Designing a nanobody against a PqqD family protein

Our target is a PqqD family protein from Paracoccaceae, with this sequence: MSYVVSPDCVACDVDGGLAILNLKTNLYFGLDEVGAEVWGLLKEPTSVPELAQSIASNFEVSQAECENDISRLLDEMAQNGLVVRA

Here is the starting nanobody, numbered sequentially along the chain: QVQLVESGGGLVQAGGSLRLSCAASRSPSSLRKMGWYRQAPGKQRELVADIRRFGGTNYADSVKGRFTIARDNAKNTAYLQMNSLKPEDTAVYYCNAKNLVVDIDDLWGQGTQVTVSS

The structures we discuss and the changes in binding are all computer predictions, not measurements.

We begin with three binder mutations: F to M at position 54, L to F at position 100 and D to S at position 103. This variant is predicted to roughly match the starting design. In the CDR2 loop, methionine meets the same target residues as phenylalanine: V34, D69 and I70. In CDR3, F100 adds contacts with the target's L31, E76, M77 and L82, while residue 103 stays peripheral. The extra contacts bring no net gain, so the start remains our working design.

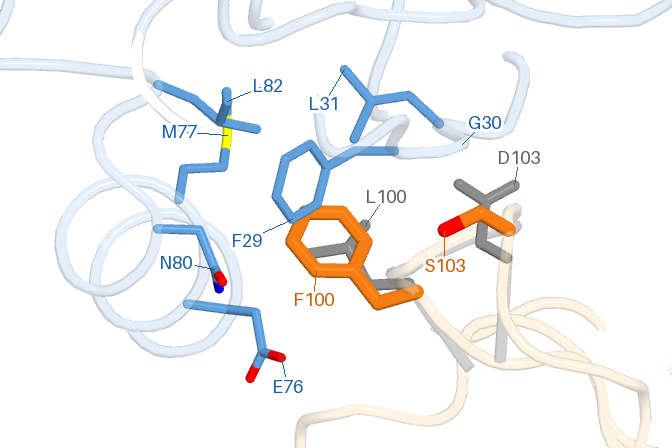
L to F at position 100 and D to S at position 103 near target F29, L31 and M77, with old side chains gray, new ones orange and target residues blue. Throughout, dashed lines are the polar contacts of just the one model drawn; some don't hold up in repeat predictions, and the text doesn't count them.

Now take S to T at position 29 with V to N at position 101. The bottom line is improved predicted binding. Residue 29, in CDR1, still only grazes the target's E76, and residue 101 still rests against target F29. Nearby, though, the binder's D103 gains a hydrogen bond to the backbone of target Y28, so CDR3 may sit better. We can't credit either mutation alone, and we carry both forward.

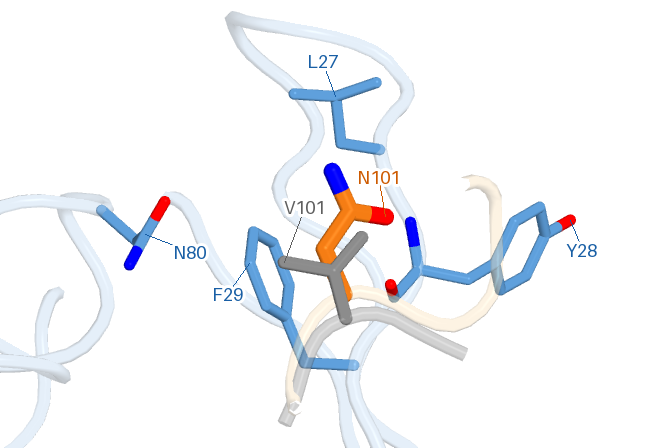
V to N at position 101, beside target L27, Y28 and F29.

So how does V to L at position 102 compare with the working design? It is predicted to bind tighter. Leucine keeps the backbone hydrogen bond to target Y28 and the contacts with Y28 and F29, and it also reaches G30. The binder's D103 now settles against target L27. The longer hydrophobic side chain seems to cover this target strand better, and we keep it.

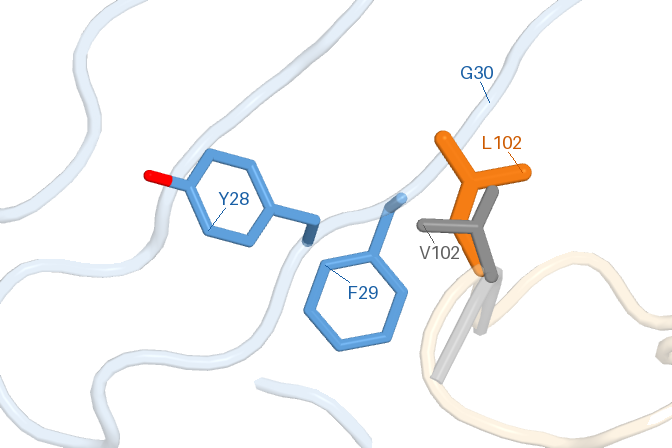
V to L at position 102, beside target Y28, F29 and G30.

For binding to the target, T to F at position 29 with L to S at position 102 is predicted to be very harmful. No reliable bound arrangement emerges, so we have no new contacts to read. Serine plausibly gives up leucine's hydrophobic cover of the strand, but the bulky ring at 29 could also be responsible.

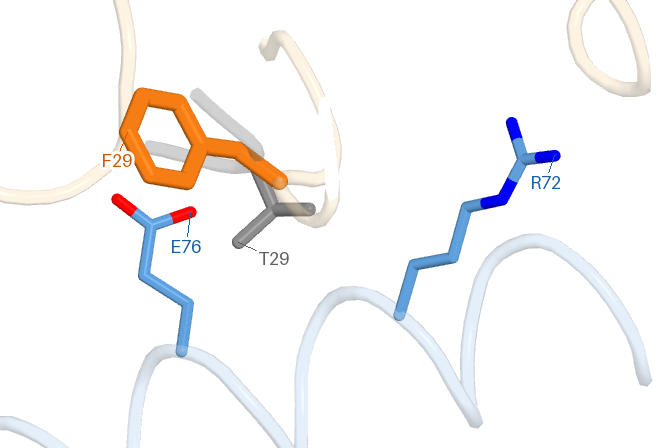
T to F at position 29, with target R72 and E76.

Grafting on R to Y at position 53, G to S at position 55 and L to I at position 100 improves the working design's modelled grip. Arginine touched the target's L73; tyrosine does too, but it also lies against target D69 and hydrogen-bonds to its backbone. Isoleucine retains leucine's contacts with target F29 and G30 and adds L73 and E76 on the helix. Residue 55 makes no lasting contact either way, while the binder's F54 picks up target G35 and its framework N73 leans on D69. All three mutations stay.

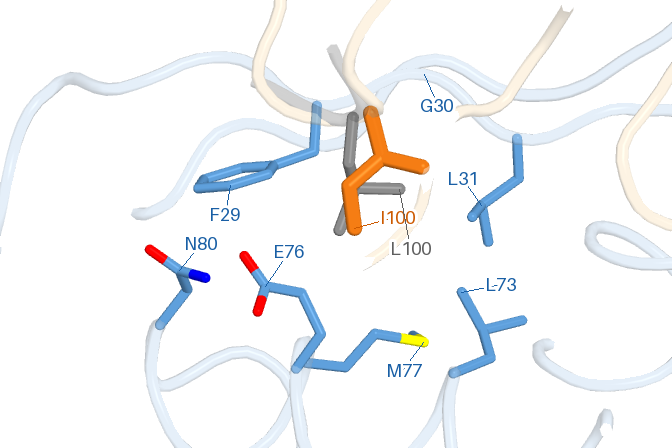
L to I at position 100, among target F29, G30, L73 and E76.

The binder with Y to R at position 53, a simple reversal, is predicted to fall far short of the working design. Arginine forms a salt bridge with target E76 and a backbone hydrogen bond to target D32, but gives up both of tyrosine's contacts with D69. The binder's F54, N73 and I100 lose interactions as well. Tyrosine itself therefore matters here, perhaps because it helps seat its neighbours, and we retain it.

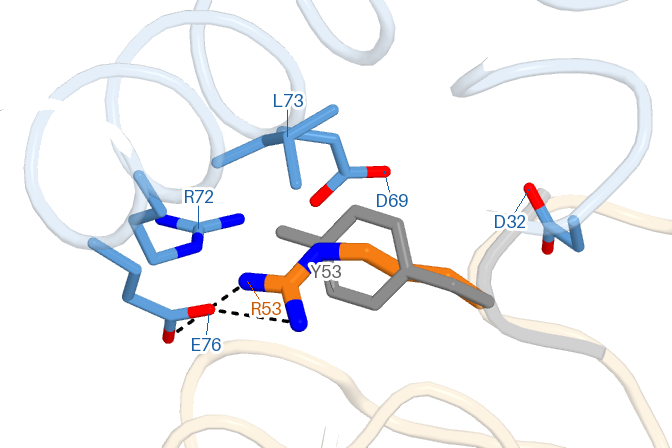
Y to R at position 53, among target D32, D69, L73 and E76.

The bottom line on D to N at position 103 is that predicted binding is essentially unaffected. Both side chains touch the target's L27 and hydrogen-bond to the backbone of its Y28. The negative charge appears dispensable, but with nothing gained we stay with aspartate.

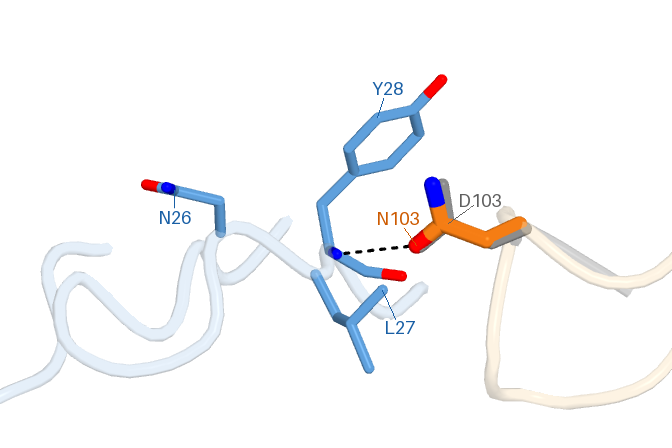
D to N at position 103, beside target N26, L27 and Y28.

Now combine Y to R at position 53, N to A at position 101 and L to P at position 102. Against the working design, this variant is predicted to bind far more weakly. It cannot be placed on the target with any certainty. Arginine was already costly alone, and proline, lacking a backbone NH, may also disrupt the pairing with target Y28. We can't separate out alanine's effect.

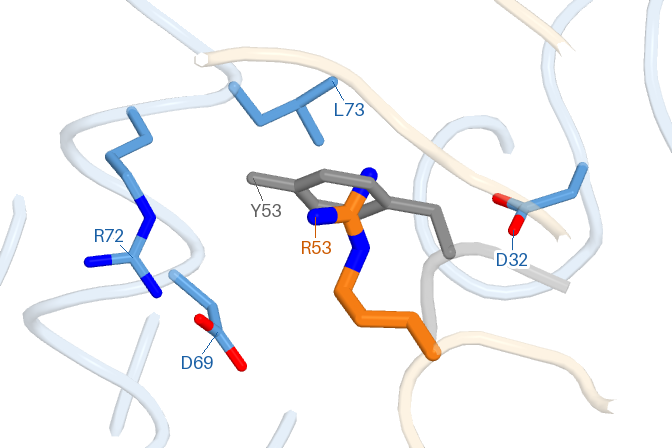
Y to R at position 53, with target D32, D69, R72 and L73.

For predicted binding, T to G at position 29 is beneficial. In the working design threonine has come to hydrogen-bond with the target's E76, whereas glycine hardly reaches it, so the contacts don't explain the gain. Glycine's flexible backbone may let CDR1 settle more comfortably. It joins the working design.

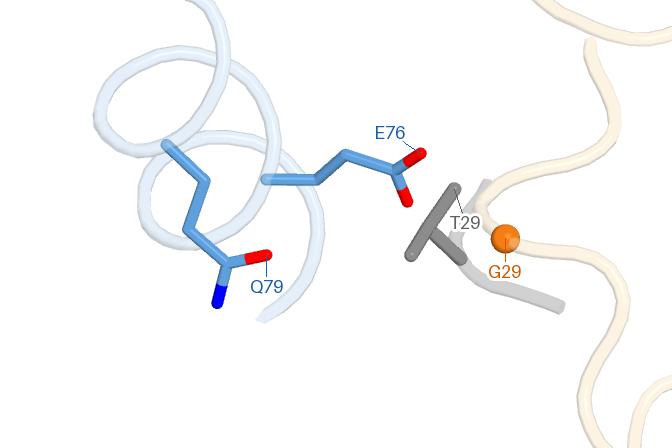
T to G at position 29, near target E76 and Q79.

Introducing Y to S at position 53 greatly loosens the modelled grip. Serine hydrogen-bonds to the target's D32 but no longer reaches D69 or L73 on the helix. Next door, the binder's F54 gains target C66 while losing D32 and G35, which suggests that the loop shifts without the large ring. We keep tyrosine.

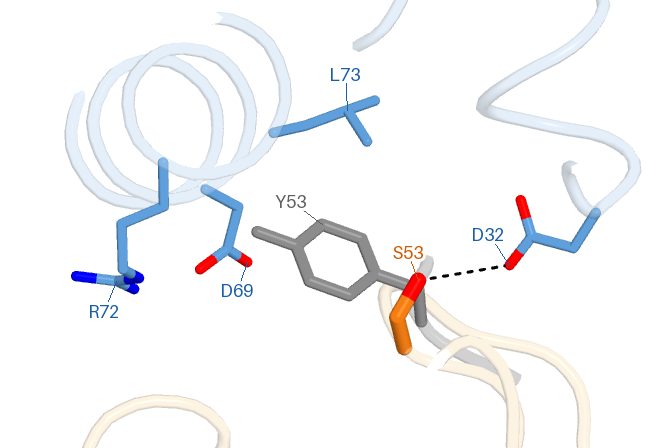
Y to S at position 53, near target D32, D69 and L73.

The binder with R to P at position 52 is predicted to underperform the working design. Both residues touch the target's D32, but only arginine makes a salt bridge with its E33. Losing that charge pair is the likely cost, though proline may also strain the loop.

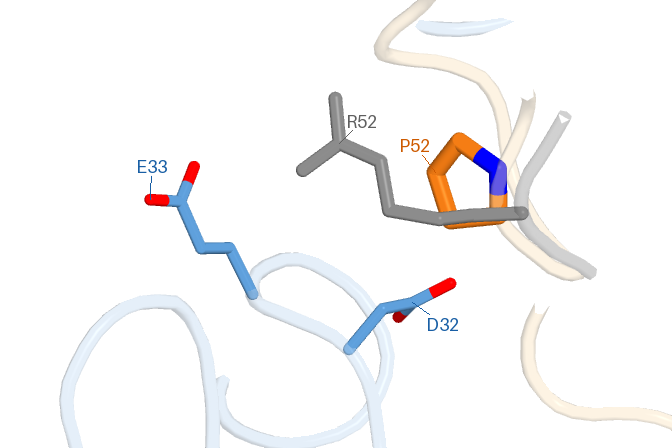
R to P at position 52, beside target D32 and E33.

Next come R to Y at position 32, R to S at position 52 and I to M at position 100. The upshot is much poorer predicted binding. Binder residue 32 trades target G30 for L31. Serine hydrogen-bonds to target D32 but forfeits the E33 salt bridge, and methionine exchanges target L73 for L31 and M77. The missing bridge probably contributes, but we can't apportion the loss.

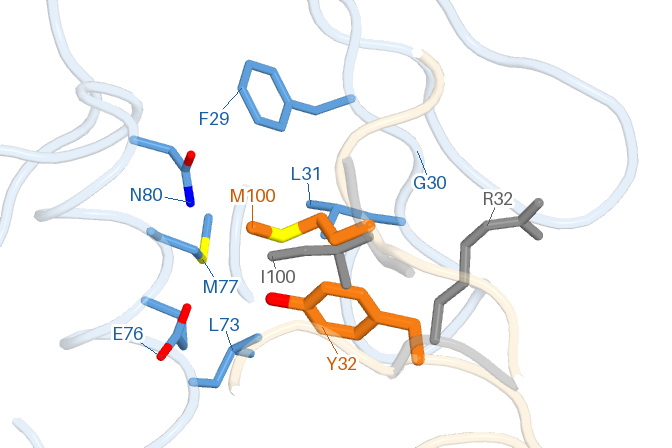
I to M at position 100 and R to Y at position 32, around target G30, L31, L73 and M77.

So, F to A at position 54 versus the working design: the variant is expected to bind far more weakly. Phenylalanine nestles between two parts of the target, with D32, V34 and G35 on one side and D69, I70 and L73 on the other. Alanine touches only V34 and loses the backbone hydrogen bond to D32, and the binder's I100 comes away from L73. A methyl group apparently leaves this largely hydrophobic pocket unfilled.

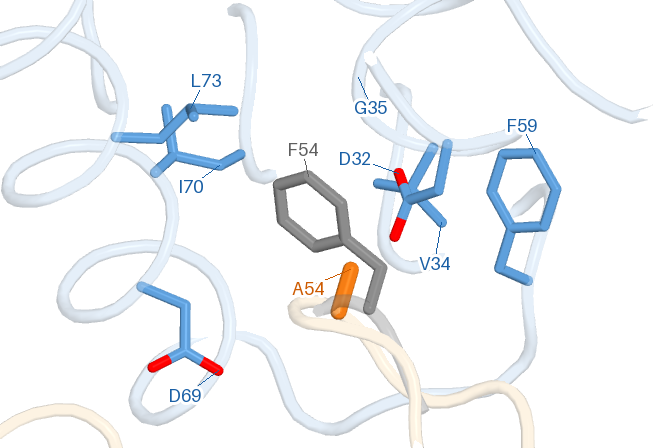
F to A at position 54, among target V34, G35, I70 and L73.

Together, R to K at position 32, F to V at position 54 and L to Y at position 102 are very harmful to computed binding. Lysine and tyrosine keep their predecessors' partners, but valine reaches only target V34 and D69. The binder's N73, I100 and D103 also shed interactions. An underfilled pocket is the natural suspect, although this variant doesn't isolate it.

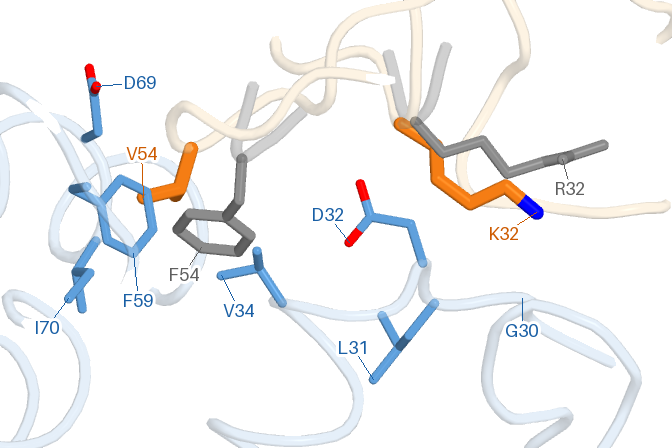
F to V at position 54 and R to K at position 32, near target G30, V34 and D69.

Putting Y to R at position 53 and F to L at position 54 into the working design sharply loosens its predicted grip. Arginine preserves tyrosine's hydrogen bonds here and even forms a salt bridge with target D69. Leucine, however, holds only target V34 and D69, and the binder's I100 moves from target L73 to L31. A new charge pair seems a poor substitute for two fitted rings.

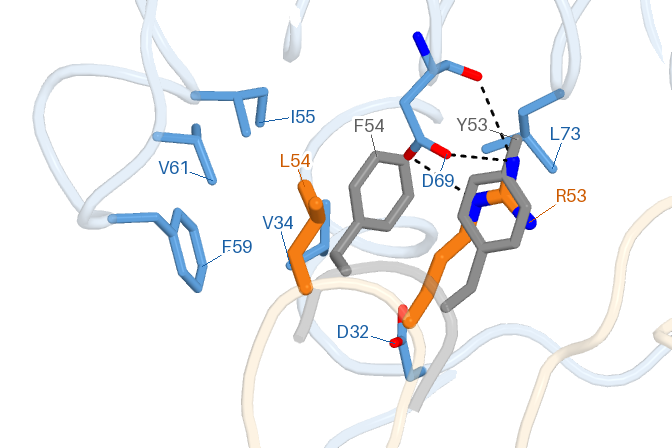
F to L at position 54 and Y to R at position 53, near target D32, V34, D69 and L73.

The binder with Y to H at position 53 is predicted to trail the working design by a wide margin. Histidine keeps the backbone hydrogen bond to target D32 but loses D69 and L73, and the binder's F54 and I100 lose contacts too. Being aromatic is apparently not enough; tyrosine's longer reach and its hydroxyl may both count.

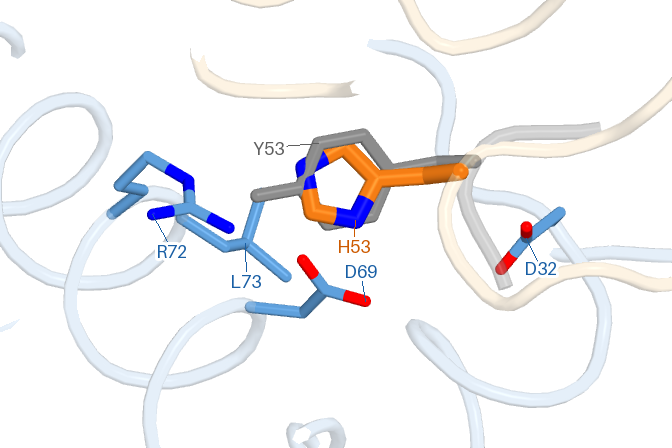
Y to H at position 53, near target D32, D69 and L73.

For F to W at position 54, the bottom line is poorer predicted binding, though less severely than with alanine. Tryptophan keeps most of phenylalanine's partners and extends to the target's V38 and F59. Yet it no longer presses against target D32, and the binder's Y53 stops resting on D69. The larger ring may fit only by displacing its neighbour, and we stay with phenylalanine.

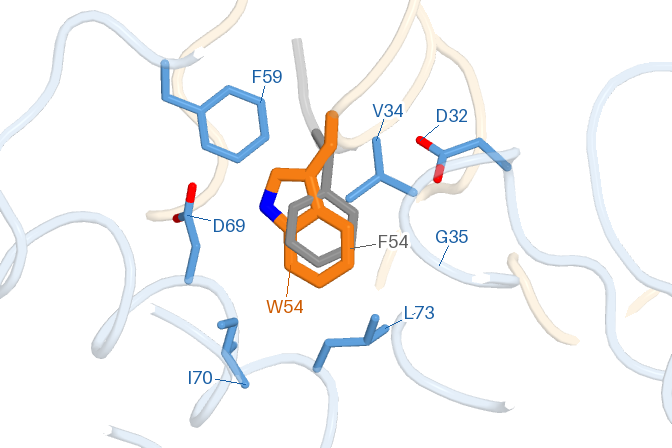
F to W at position 54, among target V34, F59, D69 and I70.

Now set F to L at position 54 with L to V at position 102 against the working design. The variant is predicted to bind much more weakly. Leucine again meets only target V34 and D69, and the binder's I100 loses target L73. Valine keeps its pairing with target Y28 but lets go of F29 and G30. Contact shrinks in both pocket and strand, so both mutations probably contribute.

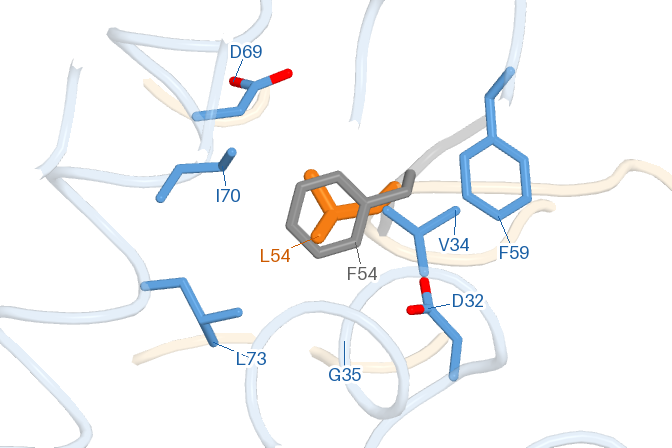
F to L at position 54, among target V34, G35, D69 and I70.

For binding, R to D at position 32 with N to S at position 101 is predicted to be very harmful. Serine touches target F29 just as asparagine did. But where arginine lay against target G30, the new aspartate sits close to the target's own D32, and the binder's Y53 and F54 both lose interactions with that target residue. Repulsion between like charges is a plausible cause, though the two mutations come together.

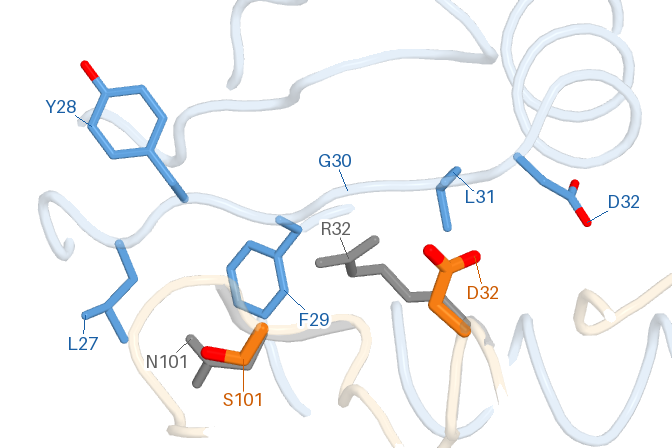
N to S at position 101 and R to D at position 32, along target F29, G30 and D32.

The best design overall, then, is the one we reached with glycine at position 29. It differs from the start in carrying G29, Y53, S55, I100, N101 and L102, and it is predicted to bind far better, with a confidently modelled interface.

Here is its sequence: QVQLVESGGGLVQAGGSLRLSCAASRSPGSLRKMGWYRQAPGKQRELVADIRYFSGTNYADSVKGRFTIARDNAKNTAYLQMNSLKPEDTAVYYCNAKNINLDIDDLWGQGTQVTVSS

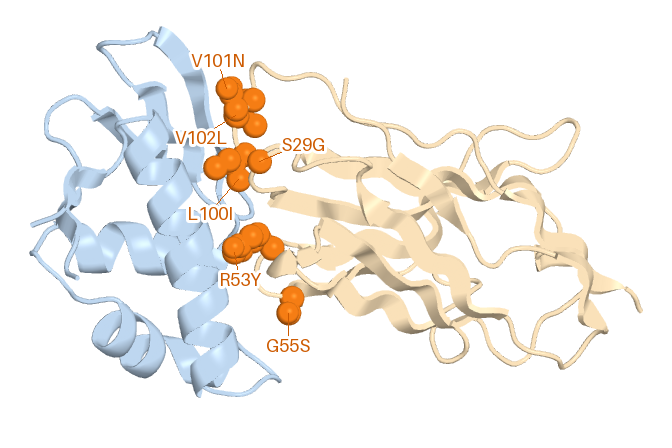
The whole final complex, with the target pale blue, the binder pale orange and side chains that differ from the start as orange spheres.

So what does this target want? In CDR2, the predictions favor two particular rings: tyrosine at 53, reaching the target's D69 and L73, and phenylalanine at 54, filling the pocket by V34 and I70. Methionine at 54 looks tolerable, but only in one early combination. Beside them, arginine at 52 suits the target's acidic E33. In CDR3, they favor backbone pairing with target Y28 and G30, supported by hydrophobic side chains at 100 and 102, especially leucine at 102. Position 103 accepts aspartate or asparagine, and glycine is preferred to threonine at 29.

The predictions argue against swapping Y53 for arginine, serine or histidine, against alanine or tryptophan at 54, and against proline at 52. Less directly, they warn against valine or leucine at 54, serine or proline at 102, and a negative charge facing the target's D32. Throughout, they favor side chains that fit together with their neighbours over ones that merely add contacts.